Researcher: The target is an HTH gntR-type domain-containing protein from Streptosporangiales.

Target sequence: MPRWVQVYEILKEQIESGELAPGDQVPSVLRLQQMYGIATATGQKVHRALRQDGLIRTEPGMGSFVVDRAG

Starting antibody Fv, numbered sequentially along each chain: VH: QVQLVESGGGLVKPGGSLRLSCAASGFTFSKYDMTWIRQAPGQGLEWVSYIRYDGSSTYYADSVKGRFTISRDNAKNSLFLQMNSLRVEDTAVYYCARLMLIGSADVWGQGTTVTVSS VL: DIQMTQSPSSLSASVGDRVTITCRASQSVDFFLNWYQQKPGKAPKLLIYAADVLHSGVPSRFSGSGSGTDFTLTISSLQPEDFATYYCQQHFNKQPSTFGQGTRLEIK

A model of the two together, with the target as the first chain:
């Protein structure tokens, strides 16, 4: 399993469990590089995957934030 | 054990209606987007419909838009496809599937057969 | 709608062969591309997601590559159980999600 998929699953679990609550900012691509050692291009894949799942939304210039999901 | 089981298929005349059901078990149904996919005899896979985990968003293939309605009941772990104004070309095996990991269909039911014939 | 075109539509190969199947999208789907295997009378089975990530339990002889519009599924050394029909599927923007027409892989 590629490292970026592991990072994606960690963040997805944090969102689904409520550890990252709706409206919380998710770690930036740069922060993901610092935390997990993944390249910035790879960290962009993590964010794109989470957006595709509907778990986060991106506010230009502000960052990416957990979307409110009924569970 | 993660499982999806379709039911409600059968033989129906053109212009008729059928309602397909999909019973989910072994996972938290309300956390997952769901989809219907069909396969006509001897043919490939065709995406039919999608529903968001909370039911707030639905989408349909052009070939079924206006005739089919996807719905879900999260309290009963059930997915549905109401099929109206059926045509011969709707003849297929209908699968329900769970959408997971980056939009992949990782769990499929065994399928239910719909035959539309005069 | 994003059109997905697989090549070839069918092929014959021998056990041990290296097999390559391609999938082309009419517009970019980024890496949101899945591969499925289907045997007669059975539901499809996920092989690869995100263009190149093996699904759990899938043998390492399967690999995926590509991004944007051109994608490849490779079987490095064909086994008897690999004779099946293979489908690509895009899920860029979730709607409409579309499948390629399929590639039937037959014993030579």
């Amino acid at each position: 399993m590629p490292r970026w998929v592991q990072v994606y699953e960690i963040l997805k679990e944090q969102i689904e469990s409520g550890e990252l609550a709706p409206g919380d900012q998710v770690p930036s691509v740069l922060r993901l590089q610092q935390m997990y050692g993944i390249a910035t291009a790879t960290g962009q894949k993590v964010h794109r995957a989470l957006r595709q799942d509907g778990l986060i939304r991106t506010e230009p210039g502000m960052g990416s934030f957990v979307v409110d999901r009924a569970g | 054990q993660v499982q999806l089981v379709e039911s409600g298929g059968g033989l129906v005349k053109p212009g008729g209606s059928l309602r397909l059901s999909c019973a989910a078990s072994g996972f938290t149904f309300s956390k997952y987007d769901m989809t219907w996919i069909r396969q006509a005899p001897g043919q490939g896979l065709e995406w039919v419909s999608y529903i968001r985990y909370d039911g707030s968003s639905t989408y349909y293939a052009d070939s079924v838009k206006g005739r089919f309605t996807i719905s879900r009941d999260n309290a009963k772990n059930s997915l549905f496809l109401q099929m109206n104004s059926l045509r011969v070309e709707d003849t297929a095996v209908y699968y329900c599937a769970r959408l997971m990991l980056i939009g992949s269909a990782d769990v499929w039911g065994q399928g239910t057969t719909v035959t539309v014939s005069s | 709608d994003i059109q997905m075109t697989q090549s070839p539509s069918s092929l014959s190969a021998s056990v041990g062969d290296r097999v390559t199947i391609t999938c082309r999208a009419s517009q970019s789907v980024d890496f949101f591309l899945n591969w499925y295997q289907q045997k007669p009378g059975k539901a499809p089975k996920l092989l690869i997601y995100a263009a190149d990530v093996l699904h759990s339990g899938v043998p390492s002889r399967f690999s995926g590559s590509g991004s944007g519009t051109d994608f490849t599924l490779t079987i490095s050394s064909l086994q008897p159980e690999d004779f099946a029909t293979y489908y690509c599927q895009q899920h860029f923007n979730k709607q409409p999600s579309t499948f390629g027409q399929g590639t039937r892989l037959e014993i030579k």

Modeller: All structures and binding changes here are computed predictions, unconfirmed by measurement.

Researcher: The first step combines heavy-chain Y to F at position 53 and L to T at position 101 with light-chain F to V at position 31 and H to N at position 91. What happens?

Modeller: It is predicted to impair binding severely. Originally, light-chain F31 rests against target W4, K45 and R48, and light-chain H91 hydrogen-bonds to target Q52. Heavy-chain Y53 meets target R69, while heavy-chain L101 grazes the surface. The variant cannot be placed reliably, and no single mutation can be blamed.

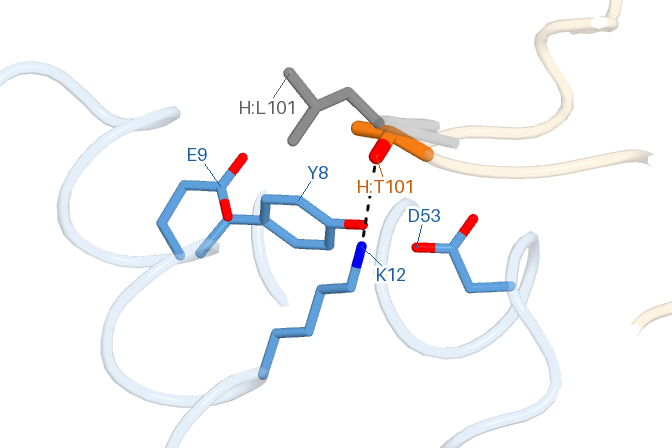
Heavy-chain L to T at position 101, with the old side chain gray, the new one orange, and target Y8, E9, K12 and D53 blue. Throughout, dashed lines are the polar contacts of just the one model drawn; the text goes by what most predictions agree on, which may be fewer bonds.

Researcher: What about light-chain F to W at position 32, in CDR-L1?

Modeller: The modelled interaction gets much weaker. F32 lies against target R48, A49 and Q52, all on a helix. The tryptophan's contacts are uncertain, but its larger ring may not fit there.

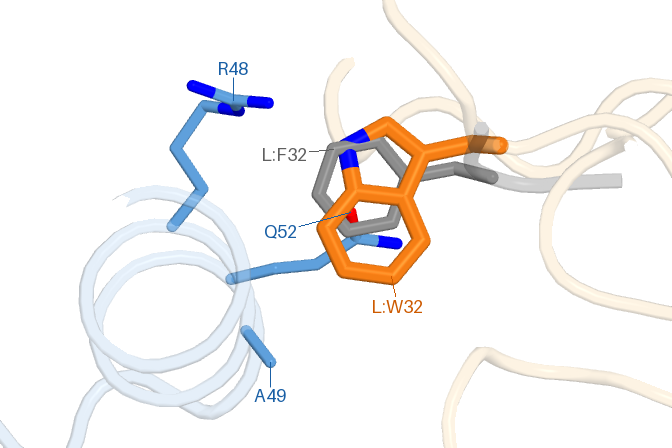
Light-chain F to W at position 32, beside target R48, A49 and Q52.

Researcher: And light-chain F to Y at position 32?

Modeller: That also comes out far behind in the prediction, with no dependable bound arrangement. Tyrosine adds only a hydroxyl, which suggests that the patch around target R48, A49 and Q52 tolerates little extra length or polarity.

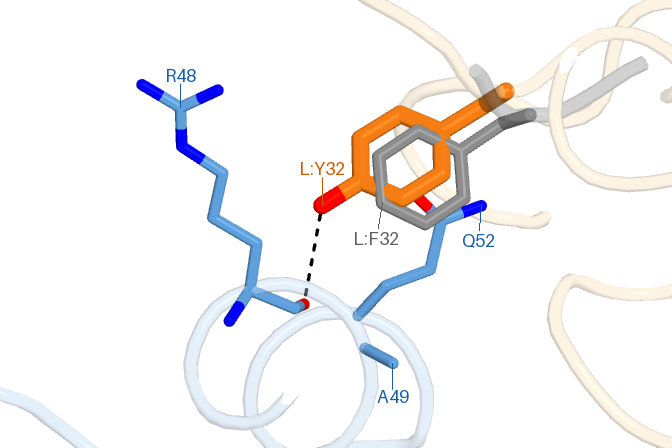
Light-chain F to Y at position 32, with target R48, A49 and Q52.

Researcher: Next door, what does light-chain F to D at position 31 do?

Modeller: It is predicted to impair binding. Aspartate might seem suited to positively charged target K45 and R48, but the original ring can cover their hydrocarbon stems along with target W4. Losing that cover is a plausible cost, though the new contacts are unresolved.

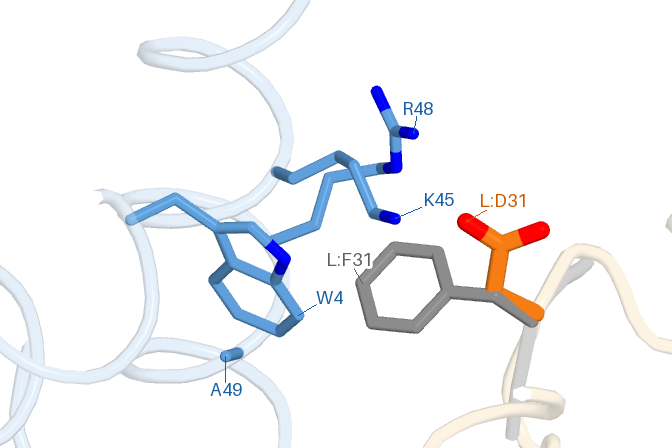
Light-chain F to D at position 31, overlaid on the earlier pose with target W4, K45, R48 and A49.

Researcher: How does light-chain V to W at position 53, in CDR-L2, fare?

Modeller: Predicted binding is greatly impaired. The small valine touches target P2 and V5, near the amino terminus. Tryptophan may crowd that corner, but there is no trustworthy placement to show it.

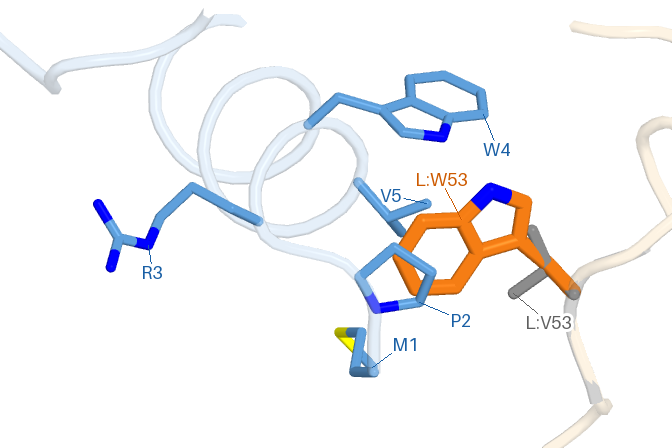
Light-chain V to W at position 53, overlaid on the earlier pose with target M1, P2, R3, W4 and V5.

Researcher: What about heavy-chain I to L at position 102, in CDR-H3?

Modeller: The modelled interaction gets much stronger, and this replaces the starting design as the current lead. I102 contacts target W4, Y8 and A49. L102 instead sits against target A49 and Q52, and its backbone hydrogen-bonds to target D53. Meanwhile, heavy-chain L101 gains contact with target W4. The two side chains are equal in size, so moving the branch away from the backbone probably lets the loop settle more favorably.

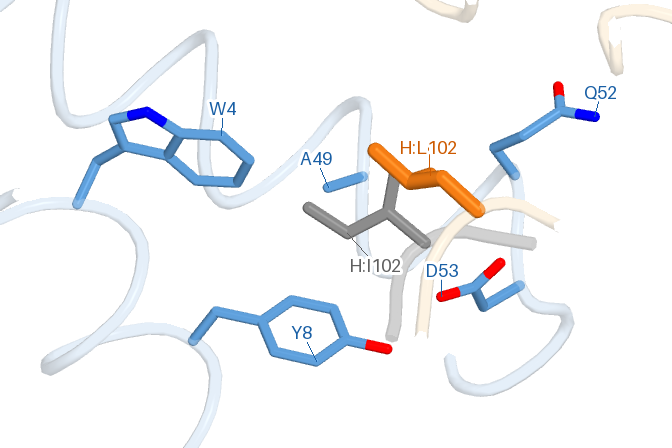
Heavy-chain I to L at position 102, among target W4, Y8, A49, Q52 and D53.

Researcher: On that background, what does light-chain V to T at position 53 do?

Modeller: It comes out behind in the prediction. Threonine keeps valine's contact with target P2, and light-chain Y49 gains one with target V5, but light-chain F31 loses target W4. Since the shapes are similar, the hydroxyl may be a poor match for this nonpolar corner.

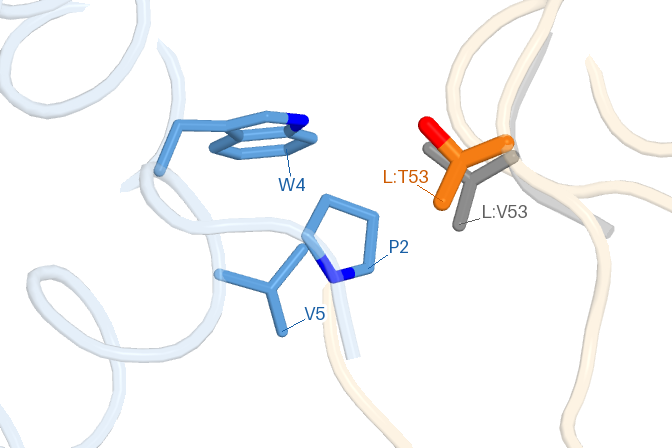
Light-chain V to T at position 53, near target P2, W4 and V5.

Researcher: The next step pairs light-chain D to N at position 52 with F to L at position 92. What is the result?

Modeller: The modelled interaction gets weaker. Light-chain position 52 only brushes target K45 either way. In CDR-L3, the backbone hydrogen bond from F92 to target Q52 gives way to a glancing contact. Heavy-chain L101 also loses target W4, and heavy-chain L102 loses target Q52 and D53. New contacts elsewhere, with target E9, A49 and Q52, apparently fail to compensate. The two mutations' effects cannot be separated.

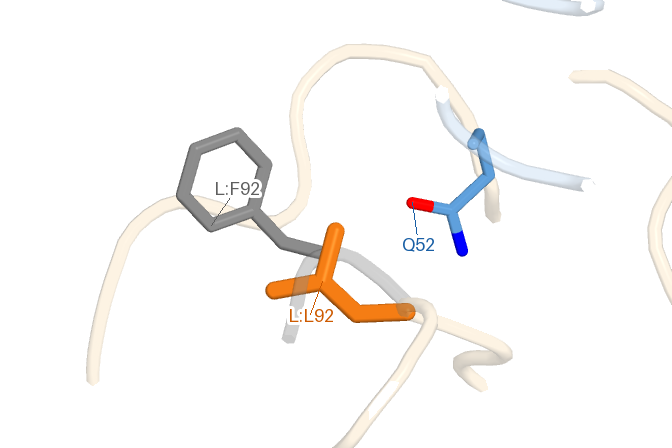
Light-chain F to L at position 92, beside target Q52.

Researcher: What about heavy-chain R to L at position 52 and D to E at position 54, plus light-chain F to L at position 31 and F to K at position 32?

Modeller: This set falls far behind in the prediction. In the current lead, heavy-chain R52 hydrogen-bonds to the backbone of target R69, a residue that heavy-chain D54 just reaches. Both light-chain phenylalanines lie against target R48. Removing those rings could be costly, but the variant's placement is uncertain and any of the mutations may contribute.

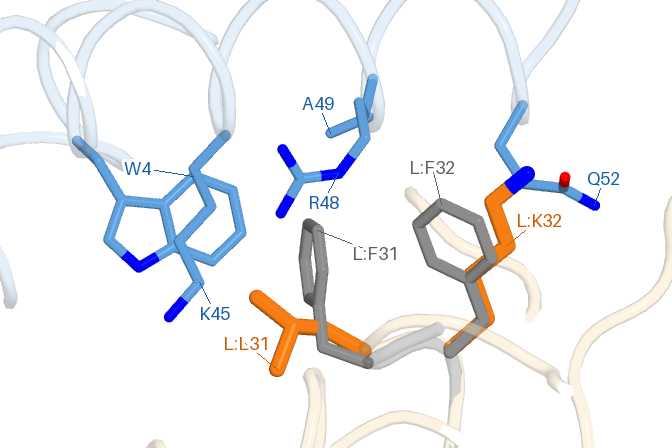
Light-chain F to L at position 31 and F to K at position 32, overlaid on the earlier pose with target W4, K45, R48, A49 and Q52.

Researcher: And light-chain F to H at position 32 alone?

Modeller: It is predicted to impair binding sharply. F32 now rests on target R48 and Q52, whereas histidine yields no reliable arrangement. With both larger and smaller rings losing, the site seems to favor phenylalanine's combination of size and nonpolar character.

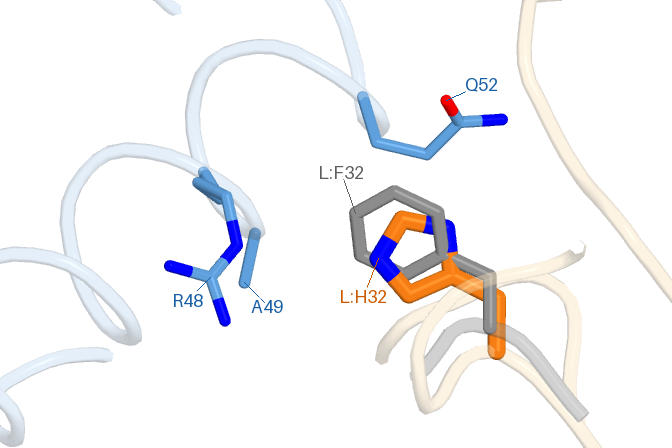
Light-chain F to H at position 32, with target R48, A49 and Q52.

Researcher: How about light-chain F to W at position 31 with N to P at position 93?

Modeller: The modelled interaction becomes far weaker. The pair enlarges the ring facing target W4, K45 and R48, and replaces an asparagine that skims target Q52. Proline restricts the backbone and could distort CDR-L3, but the new contacts are unknown and this step isolates neither mutation.

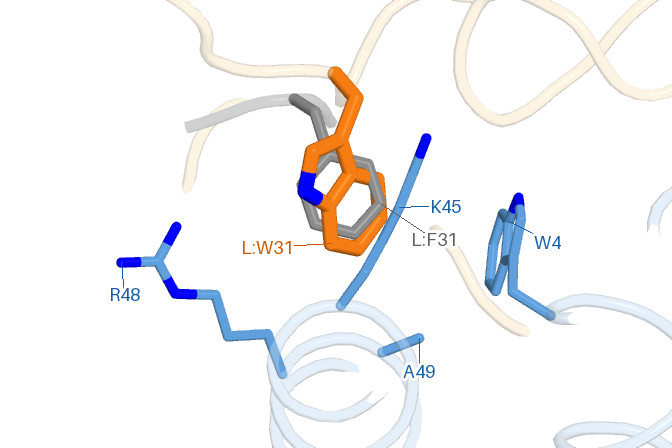
Light-chain F to W at position 31, near target W4, K45, R48 and A49.

Researcher: What comes of heavy-chain L to I at position 101 with light-chain H to Q at position 55?

Modeller: The pair is predicted to improve binding, and both mutations join the current lead. Heavy-chain I101 lies against target W4 and Y8, just as leucine does, a sensible setting for a hydrophobic side chain. Light-chain position 55, in CDR-L2, has no consistent target contact before or after. The contacts do not explain the gain.

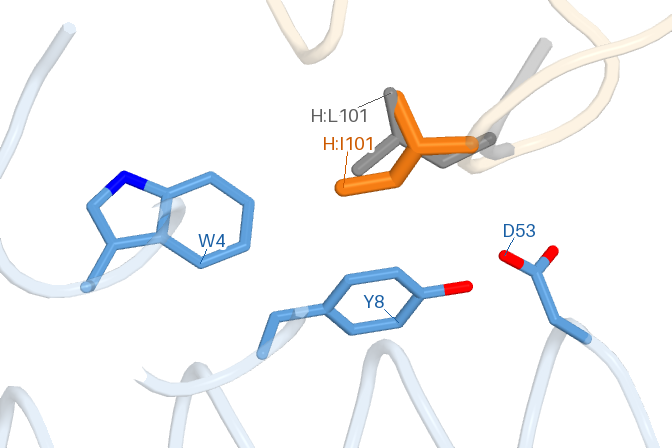
Heavy-chain L to I at position 101, with target W4, Y8 and D53.

Researcher: What about heavy-chain L to Y at position 102 with light-chain F to Y at position 31?

Modeller: That comes out far behind in the prediction. Heavy-chain L102 engages target A49, Q52 and D53, and light-chain F31 covers target W4, K45 and R48. Tyrosine's added bulk and hydroxyl could disturb either site, and no credible bound structure shows which.

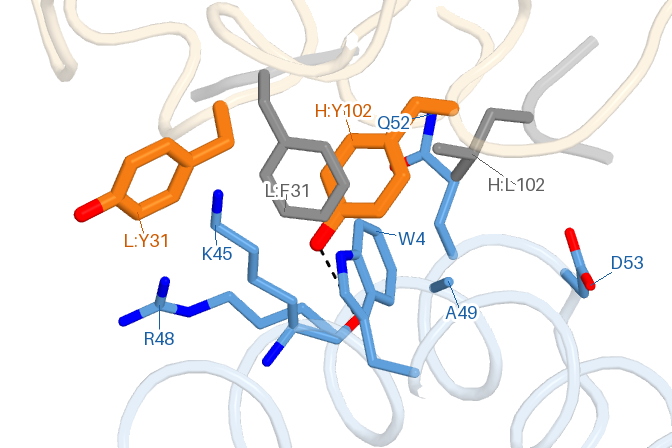
Heavy-chain L to Y at position 102 and light-chain F to Y at position 31, with target W4, K45, R48, A49, Q52 and D53.

Researcher: And light-chain F to W at position 31 by itself?

Modeller: The modelled interaction gets weaker. Tryptophan keeps the contacts with target W4, K45 and R48, and heavy-chain K31 even gains a salt bridge to target E13. The contacts offer no clear cause, though the larger ring may fit less comfortably.

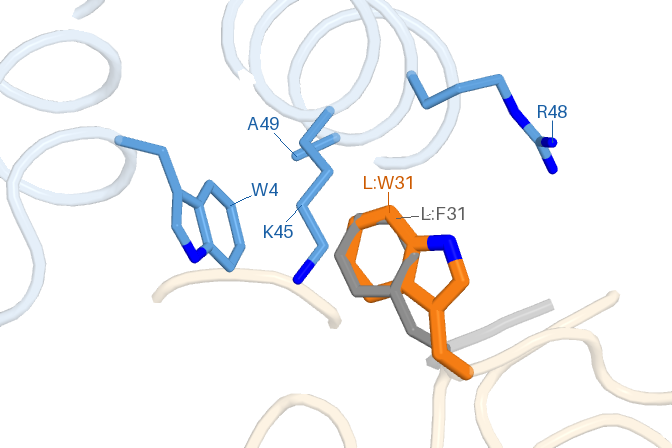
Light-chain F to W at position 31, beside target W4, K45, R48 and A49.

Researcher: Another step combines heavy-chain Y to N at position 53 with light-chain H to K at position 91, F to D at position 92 and N to S at position 93. How does it fare?

Modeller: It comes out ahead in the prediction and becomes the current lead. Light-chain K91 keeps the hydrogen bond from its own backbone to target Q52, adds hydrogen bonding to that residue's backbone and lies against it. Light-chain S93 loses the backbone hydrogen bond to target Q52 that N93 makes in the preceding lead, while light-chain position 92 stays marginal. In CDR-H2, heavy-chain N53 grazes target R69, as tyrosine does, and also target E16. The salt bridge between heavy-chain K31 and target E13 appears here too. Lysine's long, flexible reach at light-chain position 91 may help, but the credit belongs to the set.

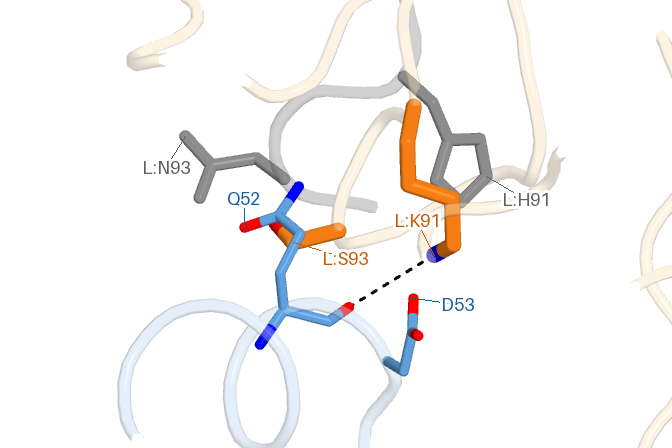
Light-chain H to K at position 91 and N to S at position 93, near target Q52 and D53.

Researcher: What does light-chain K to N at position 94 with Q to F at position 95 do?

Modeller: Predicted binding is essentially unchanged, so the current lead stays. Neither CDR-L3 position holds a lasting target contact before or after, which probably explains the tolerance. Light-chain S93 gains contact with target Q52, without evident benefit.

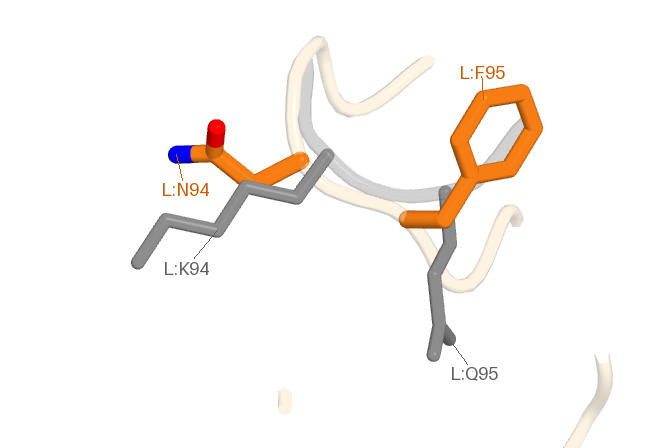
Light-chain K to N at position 94 and Q to F at position 95, with no target residue close enough to draw.

Researcher: Which design is best overall?

Modeller: The current lead, which comes out far ahead of the start in the prediction and has a confidently modelled interface. Its heavy-chain mutations are Y to N at position 53, L to I at position 101 and I to L at position 102. Its light-chain mutations are H to Q at position 55, H to K at position 91, F to D at position 92 and N to S at position 93.

Final sequence: VH: QVQLVESGGGLVKPGGSLRLSCAASGFTFSKYDMTWIRQAPGQGLEWVSYIRNDGSSTYYADSVKGRFTISRDNAKNSLFLQMNSLRVEDTAVYYCARLMILGSADVWGQGTTVTVSS VL: DIQMTQSPSSLSASVGDRVTITCRASQSVDFFLNWYQQKPGKAPKLLIYAADVLQSGVPSRFSGSGSGTDFTLTISSLQPEDFATYYCQQKDSKQPSTFGQGTRLEIK

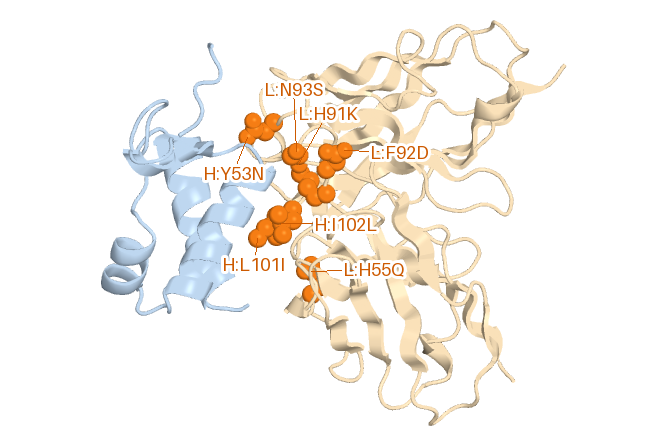
The whole final complex, with the target pale blue, the binder pale orange and side chains that differ from the start as orange spheres.

Researcher: So what does this target want from a binder?

Modeller: The predictions favor closely fitted nonpolar side chains against its helices. They prefer phenylalanine at light-chain position 31, over target W4, K45 and R48, and at position 32, over target R48 and Q52. Heavy-chain L102, against target A49 and Q52, gives the clearest individual gain, while heavy-chain I101 covers target W4 and Y8. Small light-chain A50 and V53 meet target W4 and P2, respectively.

Polar contacts complete the modelled interface. The heavy-chain L102 backbone hydrogen-bonds to target D53, and light-chain K91 to target Q52. Salt bridges join light-chain D30 to target R48 and heavy-chain K31 to target E13, though no step isolates their value.

The predictions argue against larger or more polar replacements at light-chain positions 31, 32 and 53, and against trading a well-fitted ring for an acid just because positive charges lie nearby.